Researcher: The target is an ASCH domain-containing protein from the TACK group of archaea, with this sequence: MQKKLKFKGKYKEALISGRKKTTLRLSTELKPGDIVILEAGEEELGEAVIERVLDIRIEELTDKHAAEDGFSSKAELLRELKSIYGSSVLREGTRLKLIKFELRKGEVGEK

The starting binder is a nanobody: EVQLVESGGGVVQPGGSLRLSCVASRIAIRLSSLAWYRQTPGNQRDWLATILTSGSTVYADSVKGRFTVSRDNAKNTVYLQMNSLRPEDTALYYCRDVKHDYWGQGTLVTVSS

The two are predicted to dock like this:
């Protein structure tokens, strides 16, 4: 069964351009080598291969992590995480899954 | 049921090359995404490379520029060309049918002088 990795529609351009190549989630069952369909809003963007899944604590996030996630700064990334998950996500020690992926546009879904 | 058989492993010196093969039966590889993994004792399997049904390829950073995945639909075979081999590439190499989550039995590659 083909899993989907869903994003807000506002991330479509960053995903397509490759500027956004990671996502931070509270949990995931995805593993390196898994294949997912990336979806932004209601639009399927294509197949992506999961390259890495790392545990990371909220206080370990840097400007480099933010840039790879499609943000201009750590502060901007943290504001988005708070917006998505609530302020409790910002508590020191909070664990997140850092998921790195490679989007390949064109083919979607399984036949 | 799906069967995947890896071959082509062996002993090679550092800097050398090997080509691994993964022959599939009971599926048509042109309709499947196949991936290569490797495993050292006591560790999880590491993903290395994937060839999608479209023919597009994706590589782990550790092998980019050294490894190439390809396929031959007529022979129902996926290949992993490994160049510039290093001792840390020593491992048991597996192919996986990602759709069915099926694995071959593996082929051993040893890189040593």

Both are numbered sequentially, without an antibody numbering scheme. How does the binder sit?

Modeller: All the structures and outcomes here, whether gains, losses or ties, are computed rather than measured. The binder lies against a mostly β-strand surface. In its framework, Tyr37 hydrogen-bonds to the backbone of target Pro32, Trp47 rests on Pro32, Gly33, Val49 and Glu51, and Asp61 forms a salt bridge with Lys100.

In CDR2, Thr50 meets target Val49, Leu52 meets Ile35 and Arg104, and Val58 lies against Val49, Glu102 and Arg104. Ser56 also touches Arg104, and the Thr57 backbone hydrogen-bonds to it. In CDR3, Arg96 pairs with target Asp34 and Val98 leans on Ile35.

Researcher: With that as the parent sequence, what does Val58Thr do, at the CDR2 residue against target Val49, Glu102 and Arg104?

Modeller: It ranks far lower, and no reliable binding pose emerges. Threonine has nearly valine's shape but trades a methyl for a hydroxyl. Burying that polar group against target Val49 and the aliphatic stems of the charged residues is probably costly.

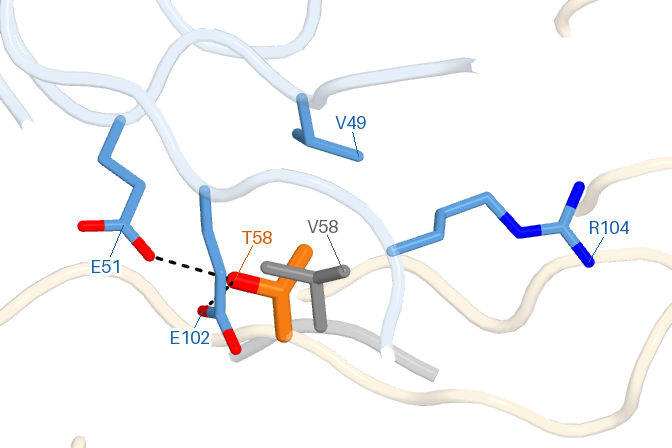
Binder swap Val58Thr with target Val49, Glu51, Glu102 and Arg104, showing the old side chain in gray, the new one in orange and target residues in blue. Dashes in these pictures mark polar contacts in a single prediction; the discussion ignores those that don't recur across predictions.

Researcher: What about Ser54Asp + Val98Ile? Ser54 in CDR2 only grazes target Glu107, and Val98 in CDR3 contacts Ile35.

Modeller: The pair comes out far behind in the prediction, without a dependable placement on the target. Aspartate could repel Glu107, or isoleucine could crowd Ile35, but the two effects can't be separated.

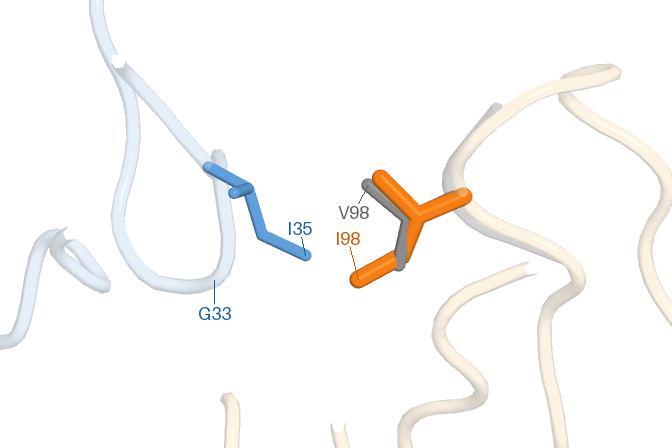
Binder swap Val98Ile, overlaid on the parent's pose, with target Gly33 and Ile35.

Researcher: And Ser32Arg, at a CDR1 position with no stable target contact?

Modeller: Predicted affinity is higher, so this becomes the parent sequence. Arg32 makes no lasting contact either, but binder Lys99 now lies against target Ile35 and forms a salt bridge with Glu47. The benefit may be indirect, through a shift in CDR3.

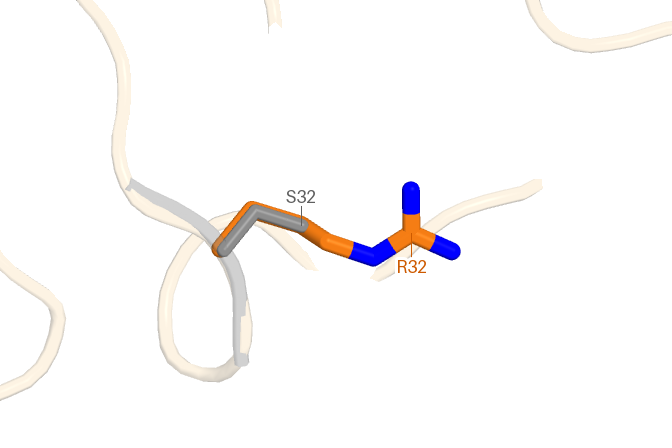
Binder swap Ser32Arg, with no target residue near enough to draw.

Researcher: How does Thr50Ala + Thr57Lys fare? In CDR2, Thr50 touches target Val49, and the Thr57 backbone bonds to Arg104.

Modeller: It ranks much lower, and the binder's position becomes uncertain. Alanine would cover less of Val49, while lysine would bring positive charge near Arg104. Either or both could be responsible.

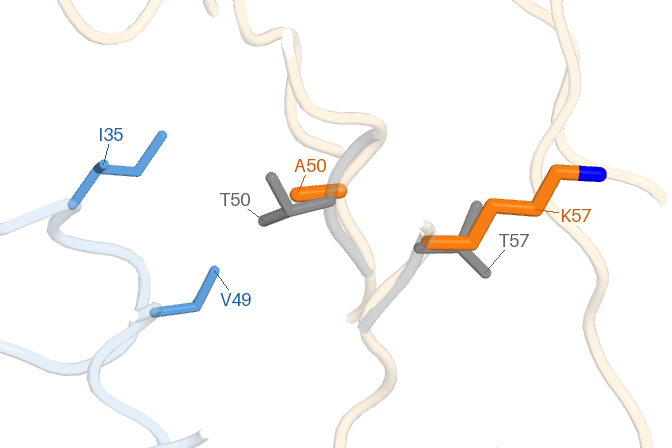
Binder swaps Thr50Ala + Thr57Lys, overlaid on the parent's pose, with target Ile35 and Val49.

Researcher: Take Ala28Pro, in CDR1, where the alanine has no regular partner on the target.

Modeller: The ranking is essentially unchanged, and Ala28 stays. Proline doesn't engage the target either. It restricts the backbone, which this part of the loop seems to tolerate without benefit.

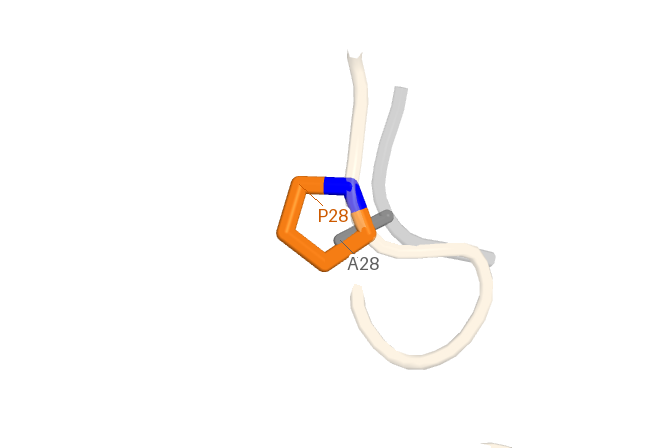
Binder swap Ala28Pro, with no target residue within drawing range.

Researcher: What happens with Leu52Trp? This CDR2 leucine currently touches target Ile35, Arg104 and Glu107.

Modeller: Predicted affinity is lower. Tryptophan keeps Ile35 and Arg104 and reaches Glu47 and Ala48, but leaves Glu107. Its neighbours lose out too: binder Thr50 comes off target Val49, Ser56 comes off Arg104, and Ser54 loses a hydrogen bond to Glu107. The bulky ring probably displaces the surrounding loop.

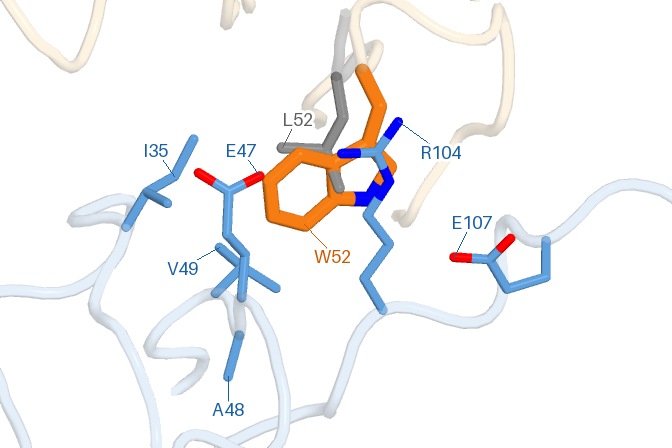
Binder swap Leu52Trp with target Ile35, Glu47, Ala48, Val49, Arg104 and Glu107.

Researcher: And Leu52Tyr, replacing that same leucine against target Ile35, Arg104 and Glu107?

Modeller: That falls far behind in the prediction and yields no trustworthy pose. Both aromatics suggest that this space suits a smaller, more adaptable aliphatic side chain. The contacts don't explain why tyrosine fares worse than the larger tryptophan.

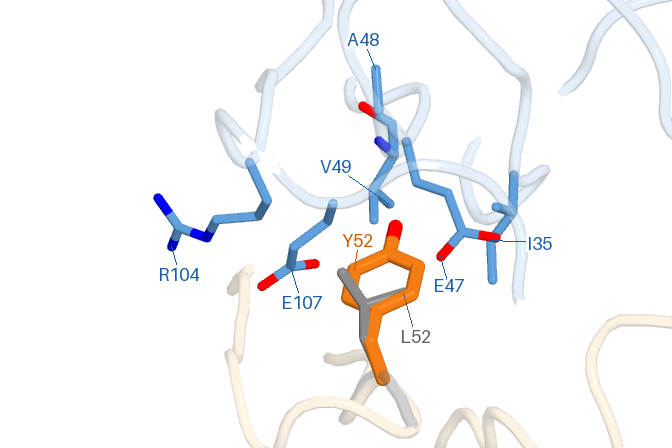
Binder swap Leu52Tyr, overlaid on the parent's pose, with target Ile35, Glu47, Ala48, Val49, Arg104 and Glu107.

Researcher: In CDR3, Arg96 forms a salt bridge with target Asp34. What does Arg96Tyr give?

Modeller: A much lower ranking. Tyrosine holds no consistent target contact, and binder Thr50 and Lys99 lose their packing against target Val49 and Ile35, respectively. A neutral ring can't replace the charge pair, which likely helps position the rest of the interface.

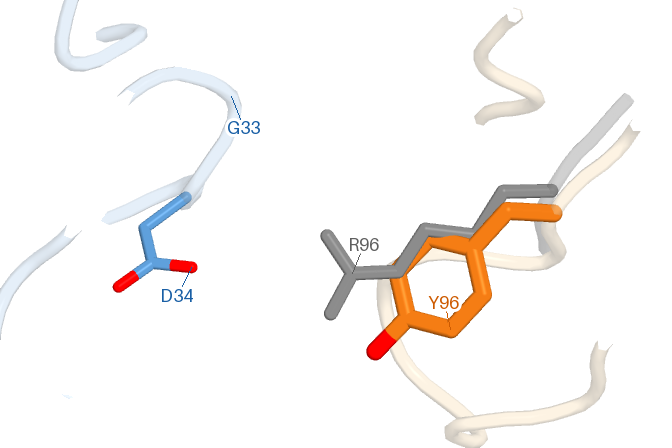
Binder swap Arg96Tyr with target Gly33 and Asp34.

Researcher: What about Val58Tyr? In the present parent, this CDR2 valine touches target Val49, Glu51, Glu102 and Arg104.

Modeller: Predicted affinity is far lower, with no convincing arrangement of the complex. The long ring and its hydroxyl probably don't fit the space that valine occupies among those side chains.

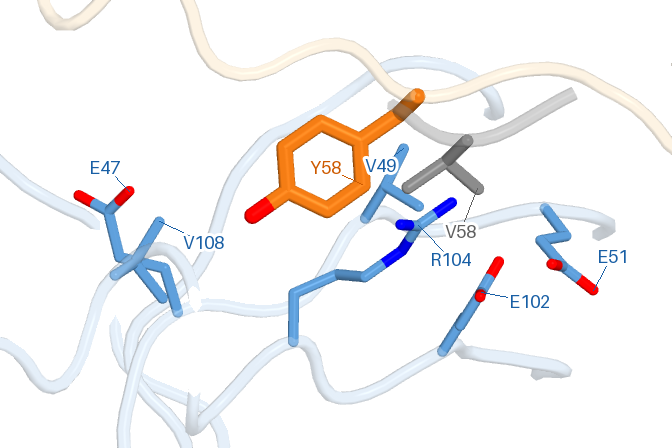
Binder swap Val58Tyr with target Glu47, Val49, Glu51, Glu102, Arg104 and Val108.

Researcher: And Val58Ala, putting a smaller side chain among those same target residues?

Modeller: It also ranks far lower. Alanine still touches target Val49 but no longer reaches Glu51, Glu102 or Arg104. Taken with threonine and tyrosine, this suggests the site needs both valine's size and its nonpolar surface.

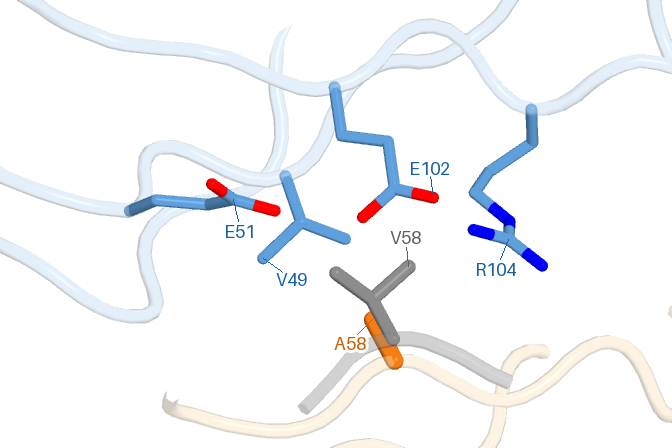
Binder swap Val58Ala with target Val49, Glu51, Glu102 and Arg104.

Researcher: Consider Ser56Asn + Lys99Tyr. Ser56 in CDR2 touches target Arg104 and hydrogen-bonds to Glu107. Lys99 in CDR3 touches Gln2 and Ile35 and pairs with Glu47.

Modeller: This variant comes out well behind in the prediction, and its pose can't be relied on. Tyrosine removes the charge that pairs with Glu47, and asparagine may be too long for serine's hydrogen-bond geometry. Neither can be blamed individually.

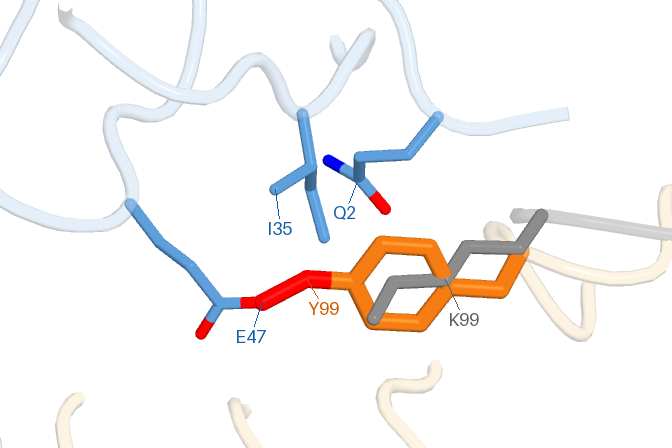
Binder swap Lys99Tyr with target Gln2, Ile35 and Glu47.

Researcher: What does Thr53Val do, where the CDR2 threonine rests against target Glu110?

Modeller: It ranks higher and is carried forward alongside Arg32. Valine has no persistent target contact, so the contacts don't account for the gain. It keeps threonine's branched shape without the hydroxyl, which might suit the loop's own packing.

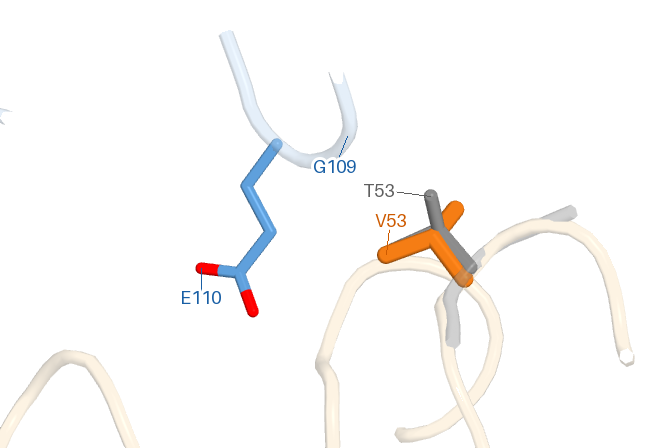
Binder swap Thr53Val with target Gly109 and Glu110.

Researcher: How about Val58Phe + Val98Ile? Val58 in CDR2 meets target Val49, Glu51, Glu102 and Arg104, and Val98 in CDR3 meets Ile35.

Modeller: Predicted affinity is much lower, and the binder finds no well-defined position. Crowding by phenylalanine would fit the tyrosine result at 58. However, Val98Ile has now appeared in two poorly ranked pairs and never alone, so each swap's share is unknown.

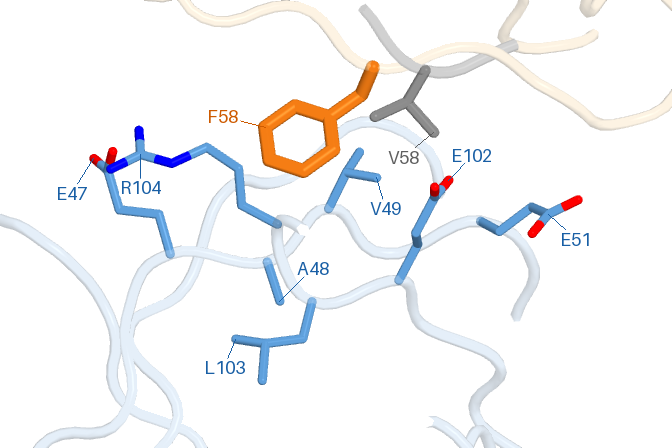
Binder swap Val58Phe with target Glu47, Ala48, Val49, Glu51, Glu102, Leu103 and Arg104.

Researcher: And Asp97Lys, reversing the charge of a CDR3 residue that doesn't stably touch the target?

Modeller: It ranks lower. Lys97 forms a salt bridge with target Glu110, but binder Lys99 loses its bridge to Glu47. A pair with the target's tail may be worth less than one with its strand, or the added positive charge may rearrange CDR3.

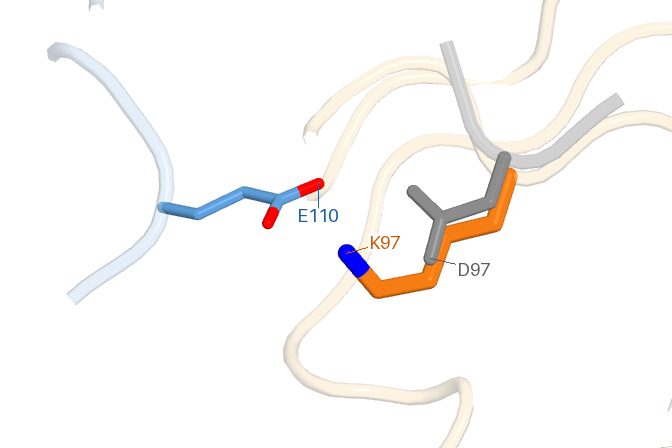
Binder swap Asp97Lys with target Glu110.

Researcher: What of Arg32Leu + Thr57Ile? Arg32 in CDR1 has no steady partner on the target, while Thr57 in CDR2 bonds to Arg104 through its backbone.

Modeller: They come out about level with the parent sequence, which stays as it is. Leu32 also stays off the target, and Ile57 keeps the hydrogen bond, as a backbone interaction allows. Both swaps may be neutral, or their effects may cancel.

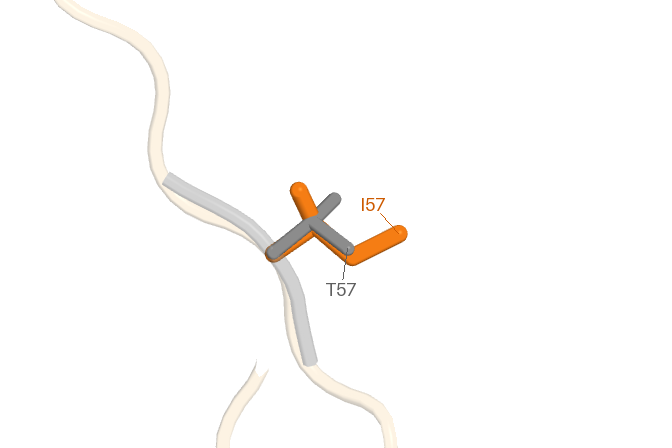
Binder swap Thr57Ile, with no target residue close enough to show.

Researcher: And Leu34Phe + Thr57Ile? Binder Leu34 in CDR1 makes no sustained target contact, and Thr57 has that backbone bond to target Arg104.

Modeller: This pair comes out ahead in the prediction, and both swaps are kept. Phe34 doesn't engage the target, Ile57 preserves the bond, and binder Thr50 gains contact with target Ile35. Phenylalanine might adjust the packing beneath the loops, but neither swap appears alone, so the credit belongs to the pair.

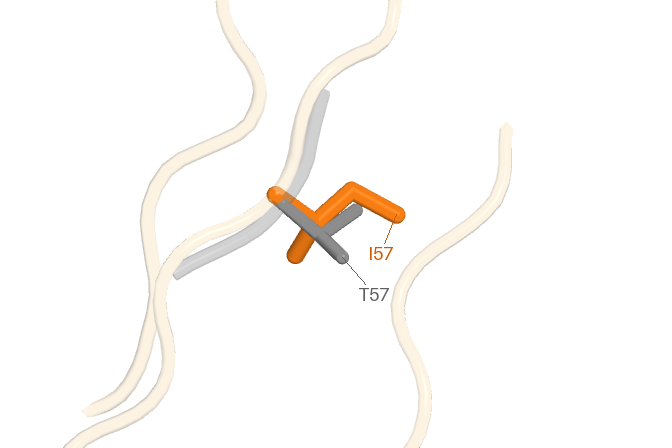
Binder swap Thr57Ile, shown with no target residue nearby.

Researcher: Which design is best overall?

Modeller: The one carrying Ser32Arg + Leu34Phe + Thr53Val + Thr57Ile. It ranks far higher than the start, and its interface is confidently predicted. Its sequence is: EVQLVESGGGVVQPGGSLRLSCVASRIAIRLRSFAWYRQTPGNQRDWLATILVSGSIVYADSVKGRFTVSRDNAKNTVYLQMNSLRPEDTALYYCRDVKHDYWGQGTLVTVSS

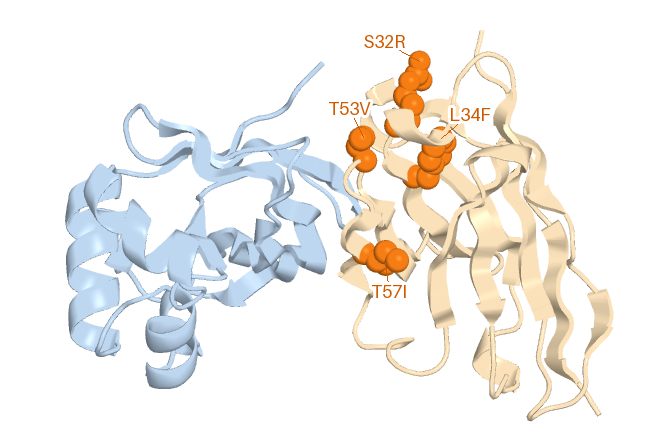
The whole final complex, with the target in pale blue, the binder in pale orange and side chains that differ from the start as orange spheres.

Researcher: So what does this target want from a binder?

Modeller: The predictions favor a close nonpolar fit over target Ile35 and Val49, supplied by binder Trp47, Thr50, Leu52, Val58 and Val98. Position 58 appears especially exacting, preferring valine to smaller, polar or aromatic replacements, and 52 prefers leucine to tryptophan or tyrosine.

Around that patch, they favor positive side chains at binder 96 and 99, facing target Asp34 and Glu47. The best design also has hydrogen bonds from Tyr37 to the target's Pro32 backbone, and from Ser56 and the backbone of residue 57 to target Arg104.

The changes to avoid are extra bulk or polarity in the central patch and any loss of those salt bridges, even in exchange for a new one. The predicted gains come instead from side chains that make no steady target contact themselves, and that may help the existing contacts settle into place.